User: The target is DNA polymerase V from Enterobacterales, possibly just one domain of it, and the binder is a nanobody.
Target sequence: MPRRSDIPVAFDAAMKRDAAGRYTVTVRDFIHQLTAVNHHFSPSQANAWIRQYKISWRLYEEGEHGFNIYSRYNPN
Starting nanobody, numbered straight along the chain: QVQLQESGGGLVQAGGSLRLSCAASGRTSSLSAMGWFRKAPGKEREFVAAIRLLLGRTYYADSVKGRFAFSRDNAKNTVYLQMNSLKPEDTAVYYCVAAVIGRRDLSLEEYYDYWGQGTQVTVSS

Predicted structure:
Amino acid sequence: MPRRSDIPVAFDAAMKRDAAGRYTVTVRDFIHQLTAVNHHFSPSQANAWIRQYKISWRLYEEGEHGFNIYSRYNPN
Amino acid sequence: QVQLQESGGGLVQAGGSLRLSCAASGRTSSLSAMGWFRKAPGKEREFVAAIRLLLGRTYYADSVKGRFAFSRDNAKNTVYLQMNSLKPEDTAVYYCVAAVIGRRDLSLEEYYDYWGQGTQVTVSS
């Protein structure tokens, strides 16, 4: 049985730091990491989870079929 | 919190080339897309080209495809628009634009948060 505690771990595993130093997560990578821990999210479910639980992250780029990219908001 | 400065406009004969530059300063790490719009006398402002900054995908208006090309210098937060085979119809003020959120349709001017002051391009016959 997949555990709900694996979902944030999958999000963290999908996190990347780009050349500009910002932290990003693609919904595509998040879904891939979730599948590796037996969670099977659609893009809709992945986006909804990010919006609910990752409040310091914001939409960075809209992708086709909900394959969005999120970045970590830095207010300073 | 982002400032955009265009340069590279001028007068050129039809068939010629110009390269526009747009330097971004300020909180540029928040940007996801940059682009160009233009305003010609007697016409509505129109989309020219855009680039998504993370992966580099480019988009062009049909009227400029094959003649205009985007490039960028990541080290300097600068994008370039190479304009080749220029026509009198390309005469306009060209505005550099930037967006915090890269929406699905980058041709819509309301999705751009920052606008430069514009640079004049004049193509004589």
Nothing here has been tested in the lab; the structures and every effect on binding are model predictions. Take S32F, G102N and R104S together. Would they be expected to compromise the hold of the binder on the target?

Advisor: Yes, the predicted hold is badly compromised. In the starting design, the binder's Ser32 (CDR1) packs on the target's Tyr60 and its side chain hydrogen bonds to that residue's backbone. Gly102 (CDR3) pairs backbone to backbone with the target's Tyr60 and Glu62. Arg104 (CDR3) packs on Glu62, Gly63 and Glu64, with a backbone hydrogen bond to Glu62. The model can't place the variant reliably, so no new contacts can be read. One possible reason is bulk: Asn102 puts a side chain where glycine has none. The start remains the current lead.

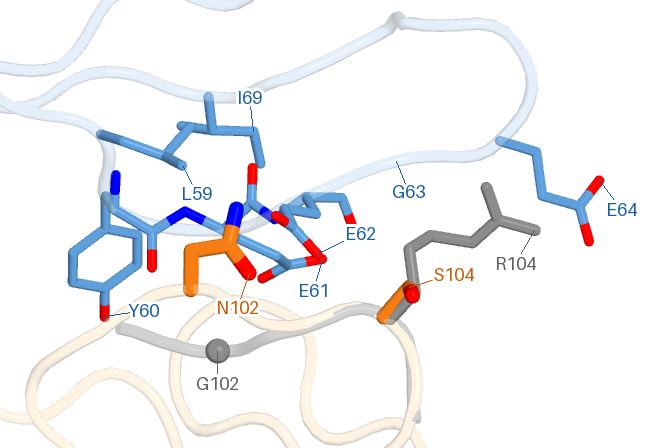
G102N and R104S laid onto the earlier design's pose, near the target's Tyr60, Glu62, Gly63 and Glu64; old side chains are gray, new ones orange and target residues blue. The close-ups each come from a single predicted structure, whose polar contacts are dashed; the text goes by what most predictions agree on, which may be fewer bonds.

User: Next, S32K, L54W and V100K. Would this variant be expected to bind the target less well than the current lead?

Advisor: Yes, much weaker binding is predicted. Leu54 (CDR2) rests on the target's Tyr60 and Ile69, Ser32 has the Tyr60 contacts already described, and Val100 (CDR3) only grazes Arg58 and Tyr60. Again the model finds no dependable pose. Lys100 may be part of the trouble, since it brings a positive charge close to the target's Arg58, but the three swaps can't be separated. None is kept.

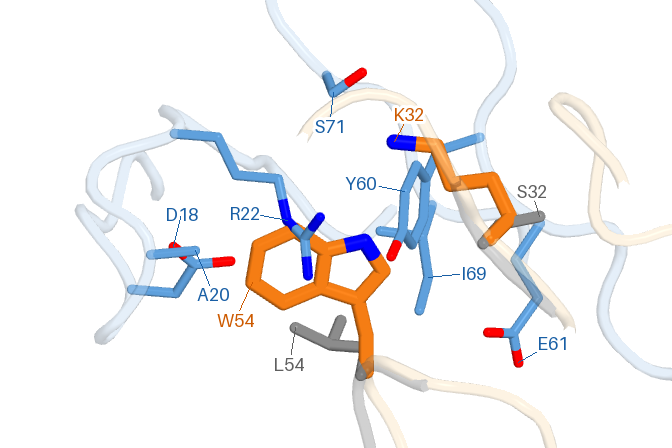
S32K and L54W laid onto the earlier design's pose, near the target's Tyr60 and Ile69.

User: What about R52K with I101V? Does that sacrifice predicted binding strength?

Advisor: No, predicted strength improves. Arg52 (CDR2) packs on the target's Glu61. Lys52 does too, and its side chain adds a hydrogen bond to the backbone of Glu62. In CDR3, Val101 packs on the target's Leu59 just as Ile101 did. Lysine keeps the positive charge that suits this acidic stretch, which probably helps, though the gain belongs to the pair. Both swaps carry forward into a new current lead.

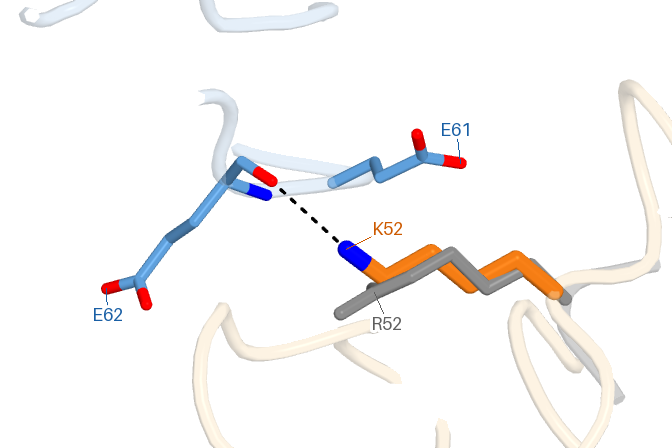
R52K beside the target's Glu61 and Glu62.

User: Now three neighbors in CDR3: V100A, V101W and G102T. Is predicted binding to the target worse or better?

Advisor: Worse, by a wide predicted margin. In the current lead, Val100 makes a backbone hydrogen bond to the target's Arg58, Val101 packs on Leu59, and Gly102 pairs with the backbones of Tyr60 and Glu62. With all three changed, the predicted pose is too uncertain to interpret. Trp101 is far larger than valine and Thr102 larger than glycine, so crowding is a fair guess. The lead stays as it was.

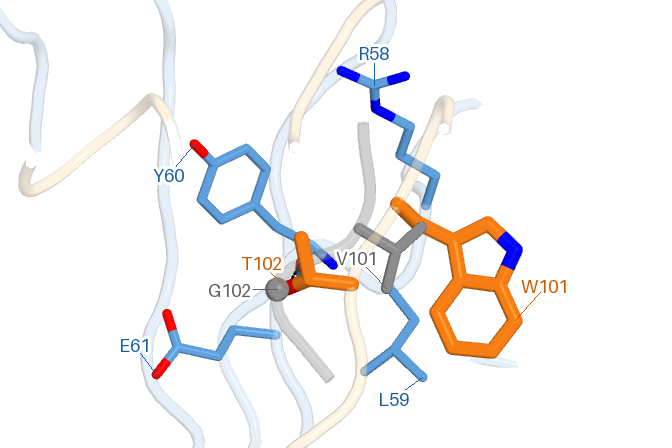
V101W and G102T near the target's Leu59 and Tyr60.

User: Try S29F, R104L and E110S. Would they be expected to compromise the hold?

Advisor: Unlikely; the hold is predicted to tighten. Ser29 (CDR1) offers only a backbone hydrogen bond to the target's Arg22. Phe29 keeps it and also packs on Ala20, Arg22 and Asn74. Leu104 retains everything Arg104 had: the backbone hydrogen bond to Glu62 and the packing on Glu62, Gly63 and Glu64. Residue 110 (CDR3) has no steady contact before or after. The aromatic surface gained at 29 is a plausible contributor, but the swaps were tried only as a set. All three join the current lead.

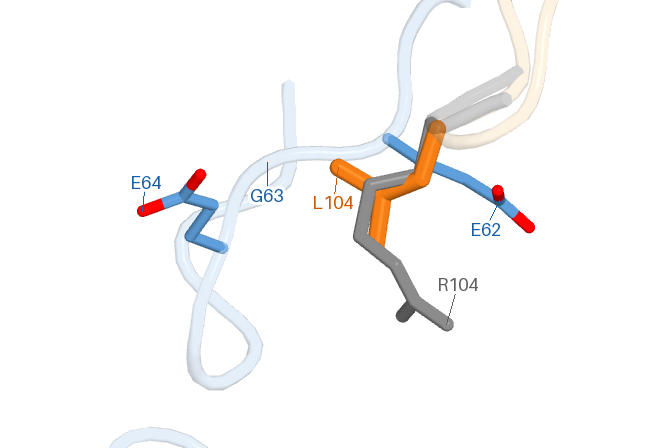
R104L beside the target's Glu62, Gly63 and Glu64.

User: From there, L31M and L104Y. Is this variant predicted to bind less well than the current lead?

Advisor: Yes, much weaker binding is predicted. Met31 (CDR1) keeps the backbone hydrogen bond that Leu31 makes to the target's Tyr60. Tyr104 keeps its backbone hydrogen bond to Glu62 and still packs on Gly63 and Glu64, but no longer on Glu62. Phe29 also loses Asn74. Tyrosine's bulk may fit less well at 104, yet these small losses don't really account for so large a drop. Neither swap is kept.

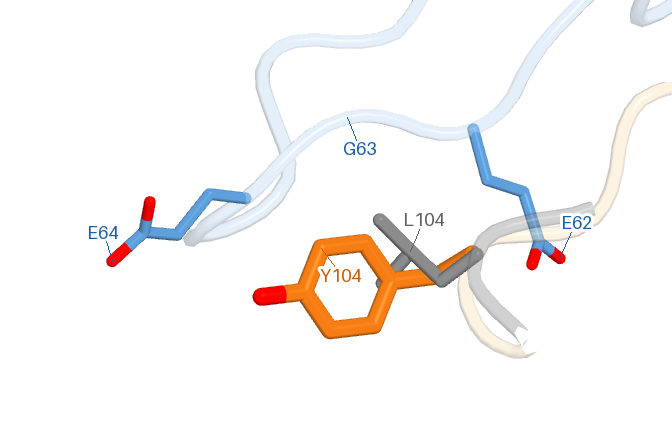
L104Y beside the target's Glu62, Gly63 and Glu64.

User: And S32A, G102A and Y111R? Does that variant sacrifice predicted binding strength?

Advisor: No, strength is predicted to improve. Ala32 gives up serine's side-chain hydrogen bond but still packs on the target's Tyr60. Ala102 preserves the backbone pairing with Tyr60 and Glu62 and adds packing on Glu61. Residue 111 (CDR3) has no steady contact either way. Elsewhere, Phe29 trades its packing on Arg22 and Asn74 for Tyr73, Leu54 gains Thr24, and Lys52 loses its hydrogen bond to Glu62. The small nonpolar side chains may simply suit these close contacts, though no single swap can claim the gain. All three carry forward.

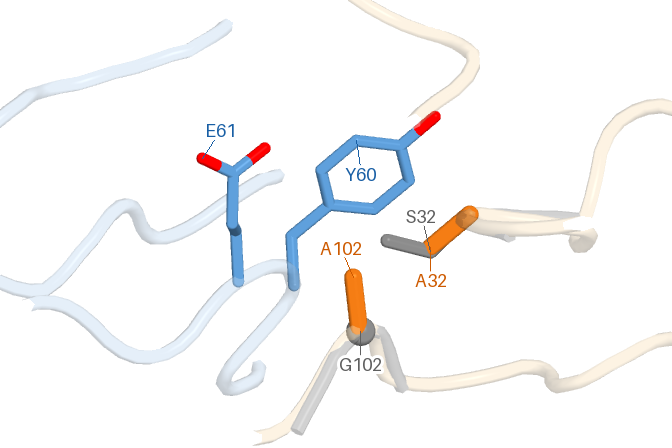
S32A and G102A near the target's Tyr60 and Glu61.

User: Take L31I, L54A and A102Y on that new lead. Is predicted binding worse or better?

Advisor: Worse, and heavily so, by prediction. At stake are Leu31's backbone hydrogen bond to the target's Tyr60, Leu54's packing on Thr24, Tyr60 and Ile69, and Ala102's backbone pairing and packing. The model settles on no trustworthy arrangement for the variant. Ala54 has much less nonpolar surface to offer than leucine, and Tyr102 is much bulkier than alanine; either could hurt. The lead is unchanged.

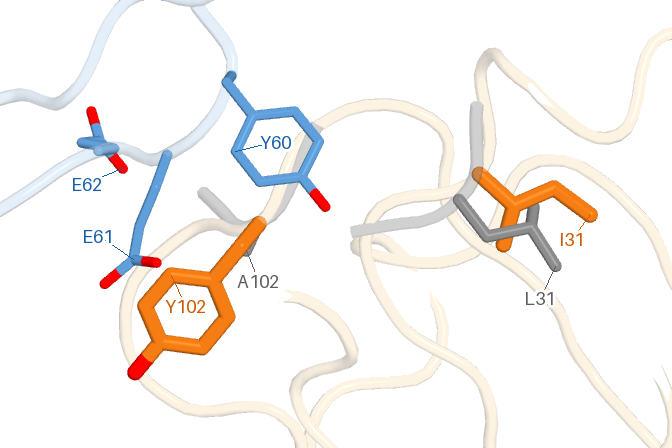
L31I and A102Y near the target's Tyr60, Glu61 and Glu62.

User: Suppose A32S, K52F and L104R go in together. Would that be expected to compromise the hold?

Advisor: Yes, the hold is predicted to suffer badly. Ser32 regains the side-chain hydrogen bond to the backbone of the target's Tyr60, and Arg104 keeps all of Leu104's contacts. The visible loss is at 52: Lys52 both packs on Glu61 and forms a salt bridge with it, while Phe52 only packs. An uncharged ring can't replace that charge pairing, which is a likely reason for some of the drop. Nothing is carried forward.

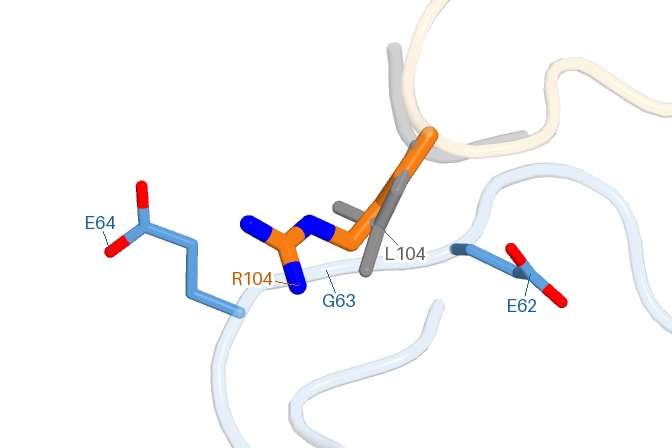
L104R beside the target's Glu62, Gly63 and Glu64.

User: Then leave Lys52 alone and make only A32S and L104R. Is binding still predicted to fall below the current lead's?

Advisor: Yes, weaker binding is predicted, but the drop is smaller than with K52F included. That comparison isolates K52F: on this background, losing the lysine is predicted to cost extra. As for the remaining pair, Ser32 again gains its hydrogen bond to Tyr60, while Arg104 keeps its contacts with Glu62 and Gly63 but loses Glu64. That is a thin explanation for the result, and the two swaps remain tangled. The lead stands.

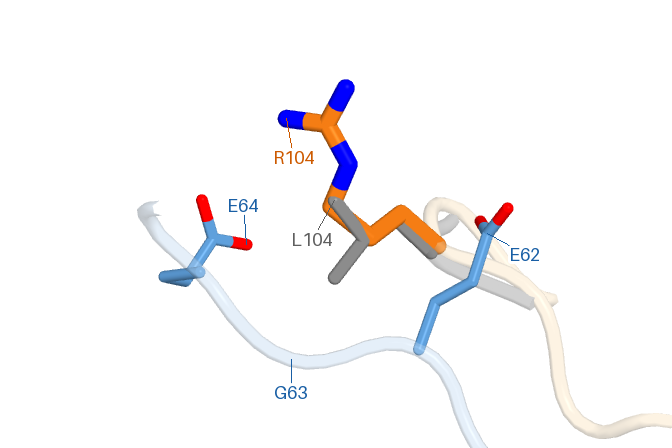
L104R, made without K52F, beside the target's Glu62, Gly63 and Glu64.

User: What of F29E, V100Q and A102H? Does predicted binding strength suffer?

Advisor: Yes, much of the predicted strength is sacrificed. Phe29 packs on the target's Tyr73 and holds Arg22 through its backbone, Val100's backbone bonds to Arg58, and Ala102 is paired with Tyr60 and Glu62. The variant's pose can't be trusted, so the fate of these contacts is unknown. Glu29 would replace an aromatic ring with a charged chain next to Tyr73, a probable loss of packing. All three swaps are dropped.

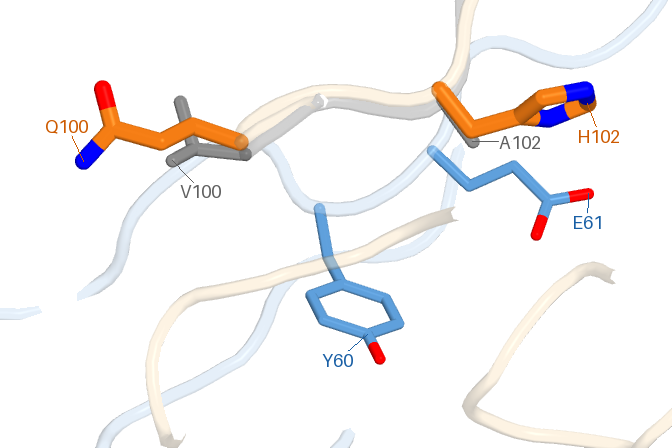
V100Q and A102H near the target's Tyr60 and Glu61.

User: F29W, A32T and V100D, then. Is predicted binding worse or better?

Advisor: Worse, with a large predicted drop. Trp29 keeps the backbone hydrogen bond to the target's Arg22, but its packing moves from Tyr73 to Pro75. Thr32 packs on Tyr60 and gains a side-chain hydrogen bond to its backbone, and Asp100 keeps the backbone hydrogen bond to Arg58. Meanwhile Leu31 loses its hydrogen bond to Tyr60 and Leu54 loses Thr24. The larger Trp29 may be what disturbs the fit, but the set doesn't prove it. The lead is kept.

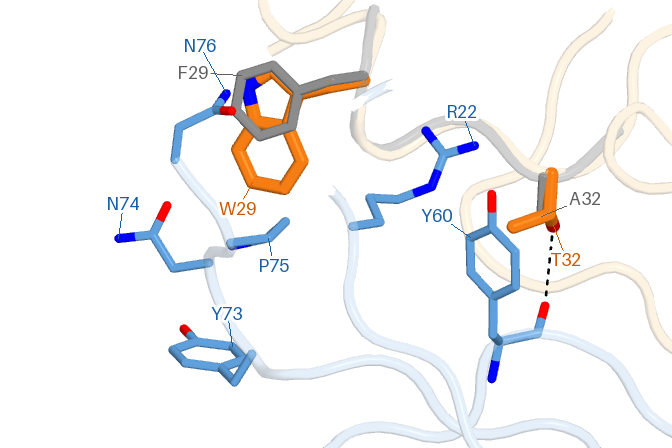
F29W and A32T near the target's Arg22, Tyr60, Tyr73 and Pro75.

User: Keep F29W but pair it with A32L and V100Q. Would that be expected to compromise the hold?

Advisor: Yes, severely, by prediction. Ala32 sits against the target's Tyr60, Phe29 against Tyr73, and Val100 is bonded to Arg58 through its backbone. No reliable pose emerges for the variant. Both Trp29 and Leu32 are larger than what they replace, so crowding is again a reasonable suspicion. None of the three is adopted.

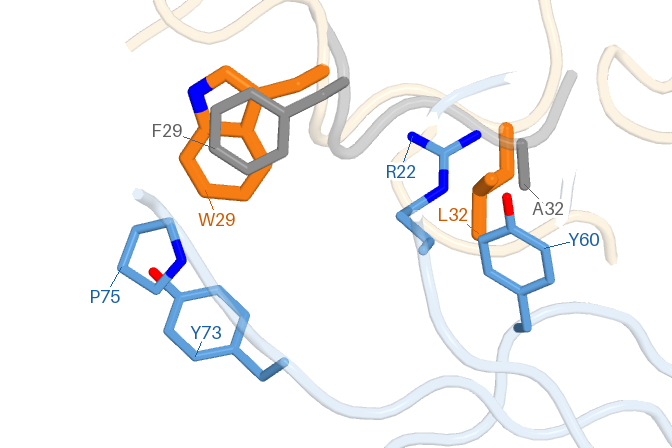
F29W and A32L near the target's Arg22, Tyr60, Tyr73 and Pro75.

User: Consider F29Y, V101T and R103N. Is this variant expected to bind less well than the current lead?

Advisor: Yes, weaker binding is expected. Tyr29 keeps both of Phe29's contacts, with Arg22 and Tyr73. Thr101 still packs on the target's Leu59 and adds a side-chain hydrogen bond to its backbone. Arg103 (CDR3) packs on Glu62 and forms a salt bridge with it; Asn103 manages packing and a hydrogen bond, but carries no charge. Leu54 also loses Thr24. The missing salt bridge is the likeliest cost. The lead doesn't change.

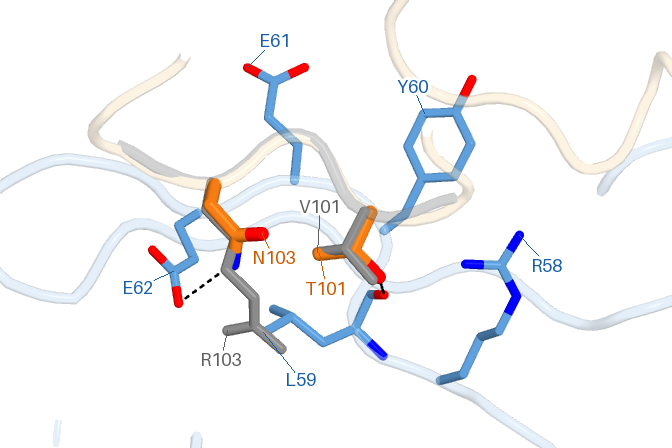
V101T and R103N near the target's Leu59 and Glu62.

User: Does the variant with F29S, L54Y and V101K sacrifice predicted strength?

Advisor: Yes, a great deal, by prediction. Ser29 keeps the backbone hydrogen bond to the target's Arg22 but no longer packs on Tyr73. Lys101 makes only glancing contact with Leu59 and Tyr60, where Val101 packed firmly on Leu59. Tyr54 actually gains Thr26 while keeping leucine's contacts, and Lys52 regains its hydrogen bond to Glu62's backbone. Those gains apparently don't make up for the nonpolar packing lost at 29 and 101. The set is rejected.

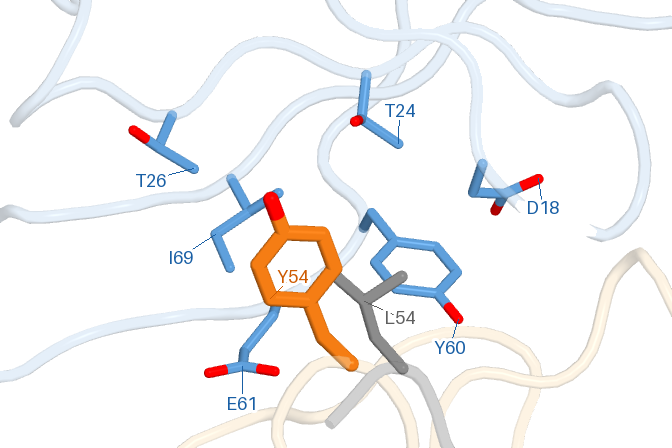
L54Y near the target's Thr24, Thr26, Tyr60 and Ile69.

User: F29Y again, now with R103Q and L104K. Is predicted binding worse or better?

Advisor: Worse, on the model's estimate. Tyr29 still packs on the target's Tyr73 but loses the backbone hydrogen bond to Arg22. Gln103 packs on Glu62 without the salt bridge, as expected of a neutral side chain. Lys104 keeps its backbone hydrogen bond to Glu62 and packs there, but leaves Gly63 and Glu64. With losses at all three positions, the blame can't be divided. The lead holds.

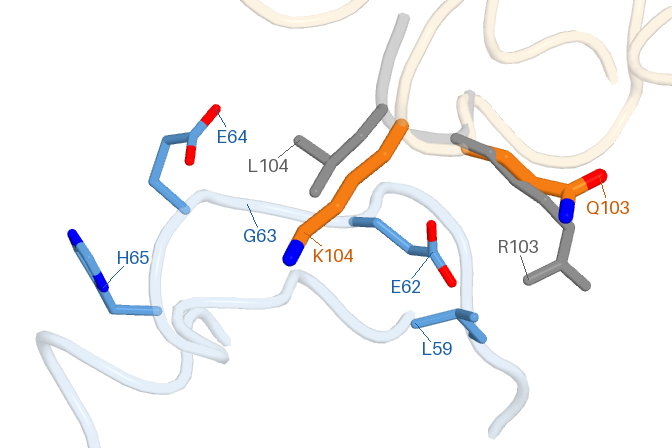
R103Q and L104K near the target's Glu62, Gly63 and Glu64.

User: How about L31R, L54V and V100Q? Would they be expected to compromise the hold?

Advisor: Yes, a much looser hold is predicted. Arg31 keeps the backbone hydrogen bond to the target's Tyr60. The shorter Val54 still packs on Tyr60 and Ile69 but loses Thr24. Gln100 loses the backbone hydrogen bond to Arg58 and merely brushes Tyr60. Phe29 and Ser30 (CDR1) also lose their backbone hydrogen bonds, to Arg22 and Arg58. New packing by Leu55 on Ile69 and Val101 on Tyr60 seems not to compensate. Nothing is kept.

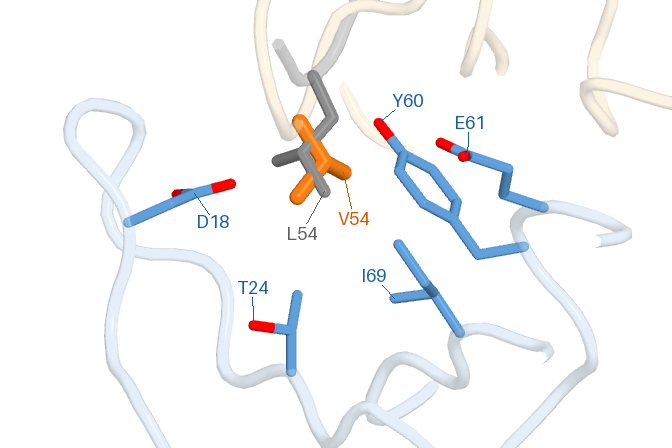
L54V near the target's Thr24, Tyr60 and Ile69.

User: And A102G with L104R? Is this variant predicted to bind less well than the current lead?

Advisor: Yes, weaker binding is predicted. Gly102 keeps the backbone pairing with the target's Tyr60 and Glu62 but, having no side chain, loses the packing on Glu61. Arg104 shows the same contacts as Leu104. The lost packing is a modest clue, and the contacts say nothing against Arg104 itself. The lead is unaltered.

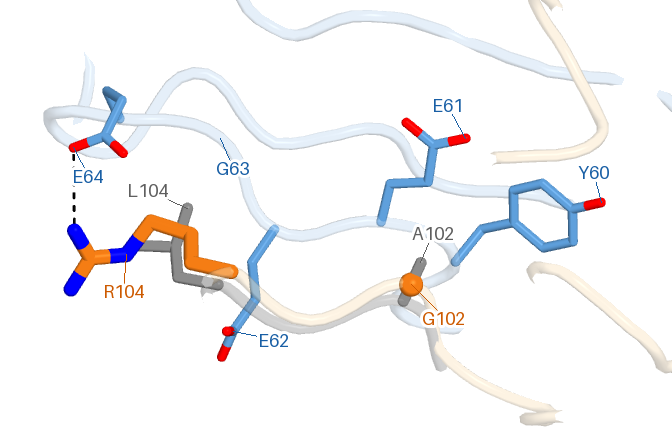
A102G and L104R near the target's Tyr60, Glu61, Glu62 and Glu64.

User: L31F and L104K: does that pair sacrifice predicted strength?

Advisor: Yes, some predicted strength is lost. Phe31 keeps the backbone hydrogen bond to the target's Tyr60. Lys104 keeps the one to Glu62 but none of leucine's packing on Glu62, Gly63 and Glu64. Phe29 also loses Tyr73, and Leu54 loses Thr24. Less packing overall is a sensible reading, with the two swaps unresolved. Neither is adopted.

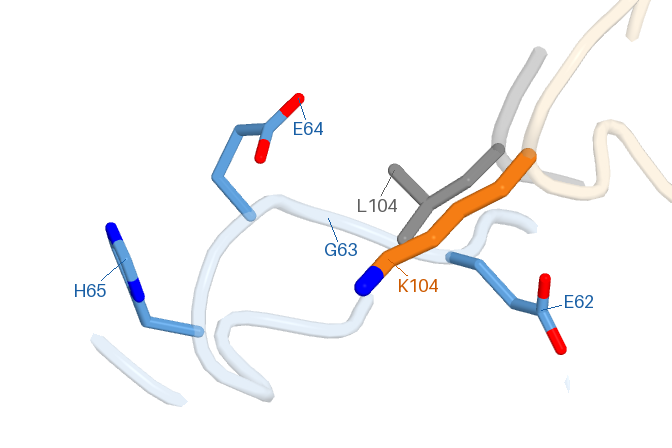
L104K near the target's Glu62, Gly63 and Glu64.

User: So which design comes out on top?

Advisor: It is the lead that formed with S32A, G102A and Y111R, on top of R52K, I101V, S29F, R104L and E110S. It is predicted to bind far better than the start, and its modelled interface is confident.
Best design: QVQLQESGGGLVQAGGSLRLSCAASGRTFSLAAMGWFRKAPGKEREFVAAIKLLLGRTYYADSVKGRFAFSRDNAKNTVYLQMNSLKPEDTAVYYCVAAVVARLDLSLESRYDYWGQGTQVTVSS

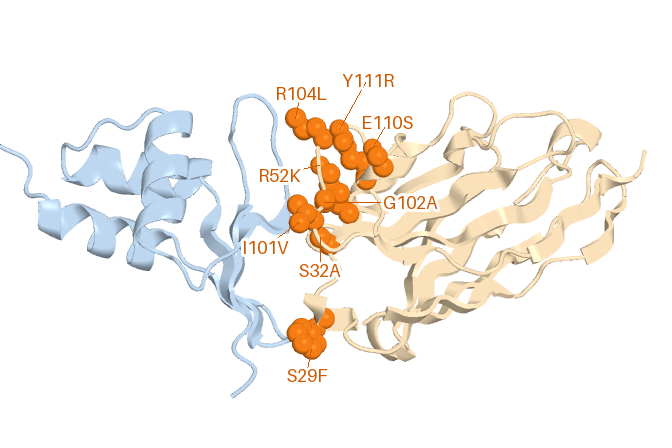
The whole final complex, with the target in pale blue, the binder in pale orange and the side chains that differ from the start as orange spheres.

User: What does this target want from a binder, then?

Advisor: The predictions favor matching its acidic stretch, Glu61 to Glu64, with positive charge at two places: Lys52, facing Glu61, and Arg103, facing Glu62. K52F is the one swap whose predicted cost is isolated; the neutral replacements at 103 lost in mixed sets. Charge isn't wanted everywhere, though. At 104, beside the same acidic residues, leucine is in the best design, and every set that put arginine, lysine or tyrosine there instead fared worse.

Nonpolar packing carries much of the rest. The predictions favor Phe29 against Tyr73, Leu54 across Thr24, Tyr60 and Ile69, and a modest nonpolar side chain, such as valine, at 101 against Leu59. Positions 32 and 102 favor something small, with alanine in the lead at both; every set with a larger residue than serine at 32, or than alanine at 102, did much worse. Leu31 and Val100 are best left alone, since they contribute backbone hydrogen bonds and no set that changed them improved.

What to avoid is bulk at 32 and 102, lost charge at 52 and 103, and polar or charged residues at 101. Apart from K52F, these lessons come from swaps made together, so they are leanings rather than proofs. An added hydrogen bond is no guarantee either: Ser32 and Thr101 each gained one in variants predicted to bind less well.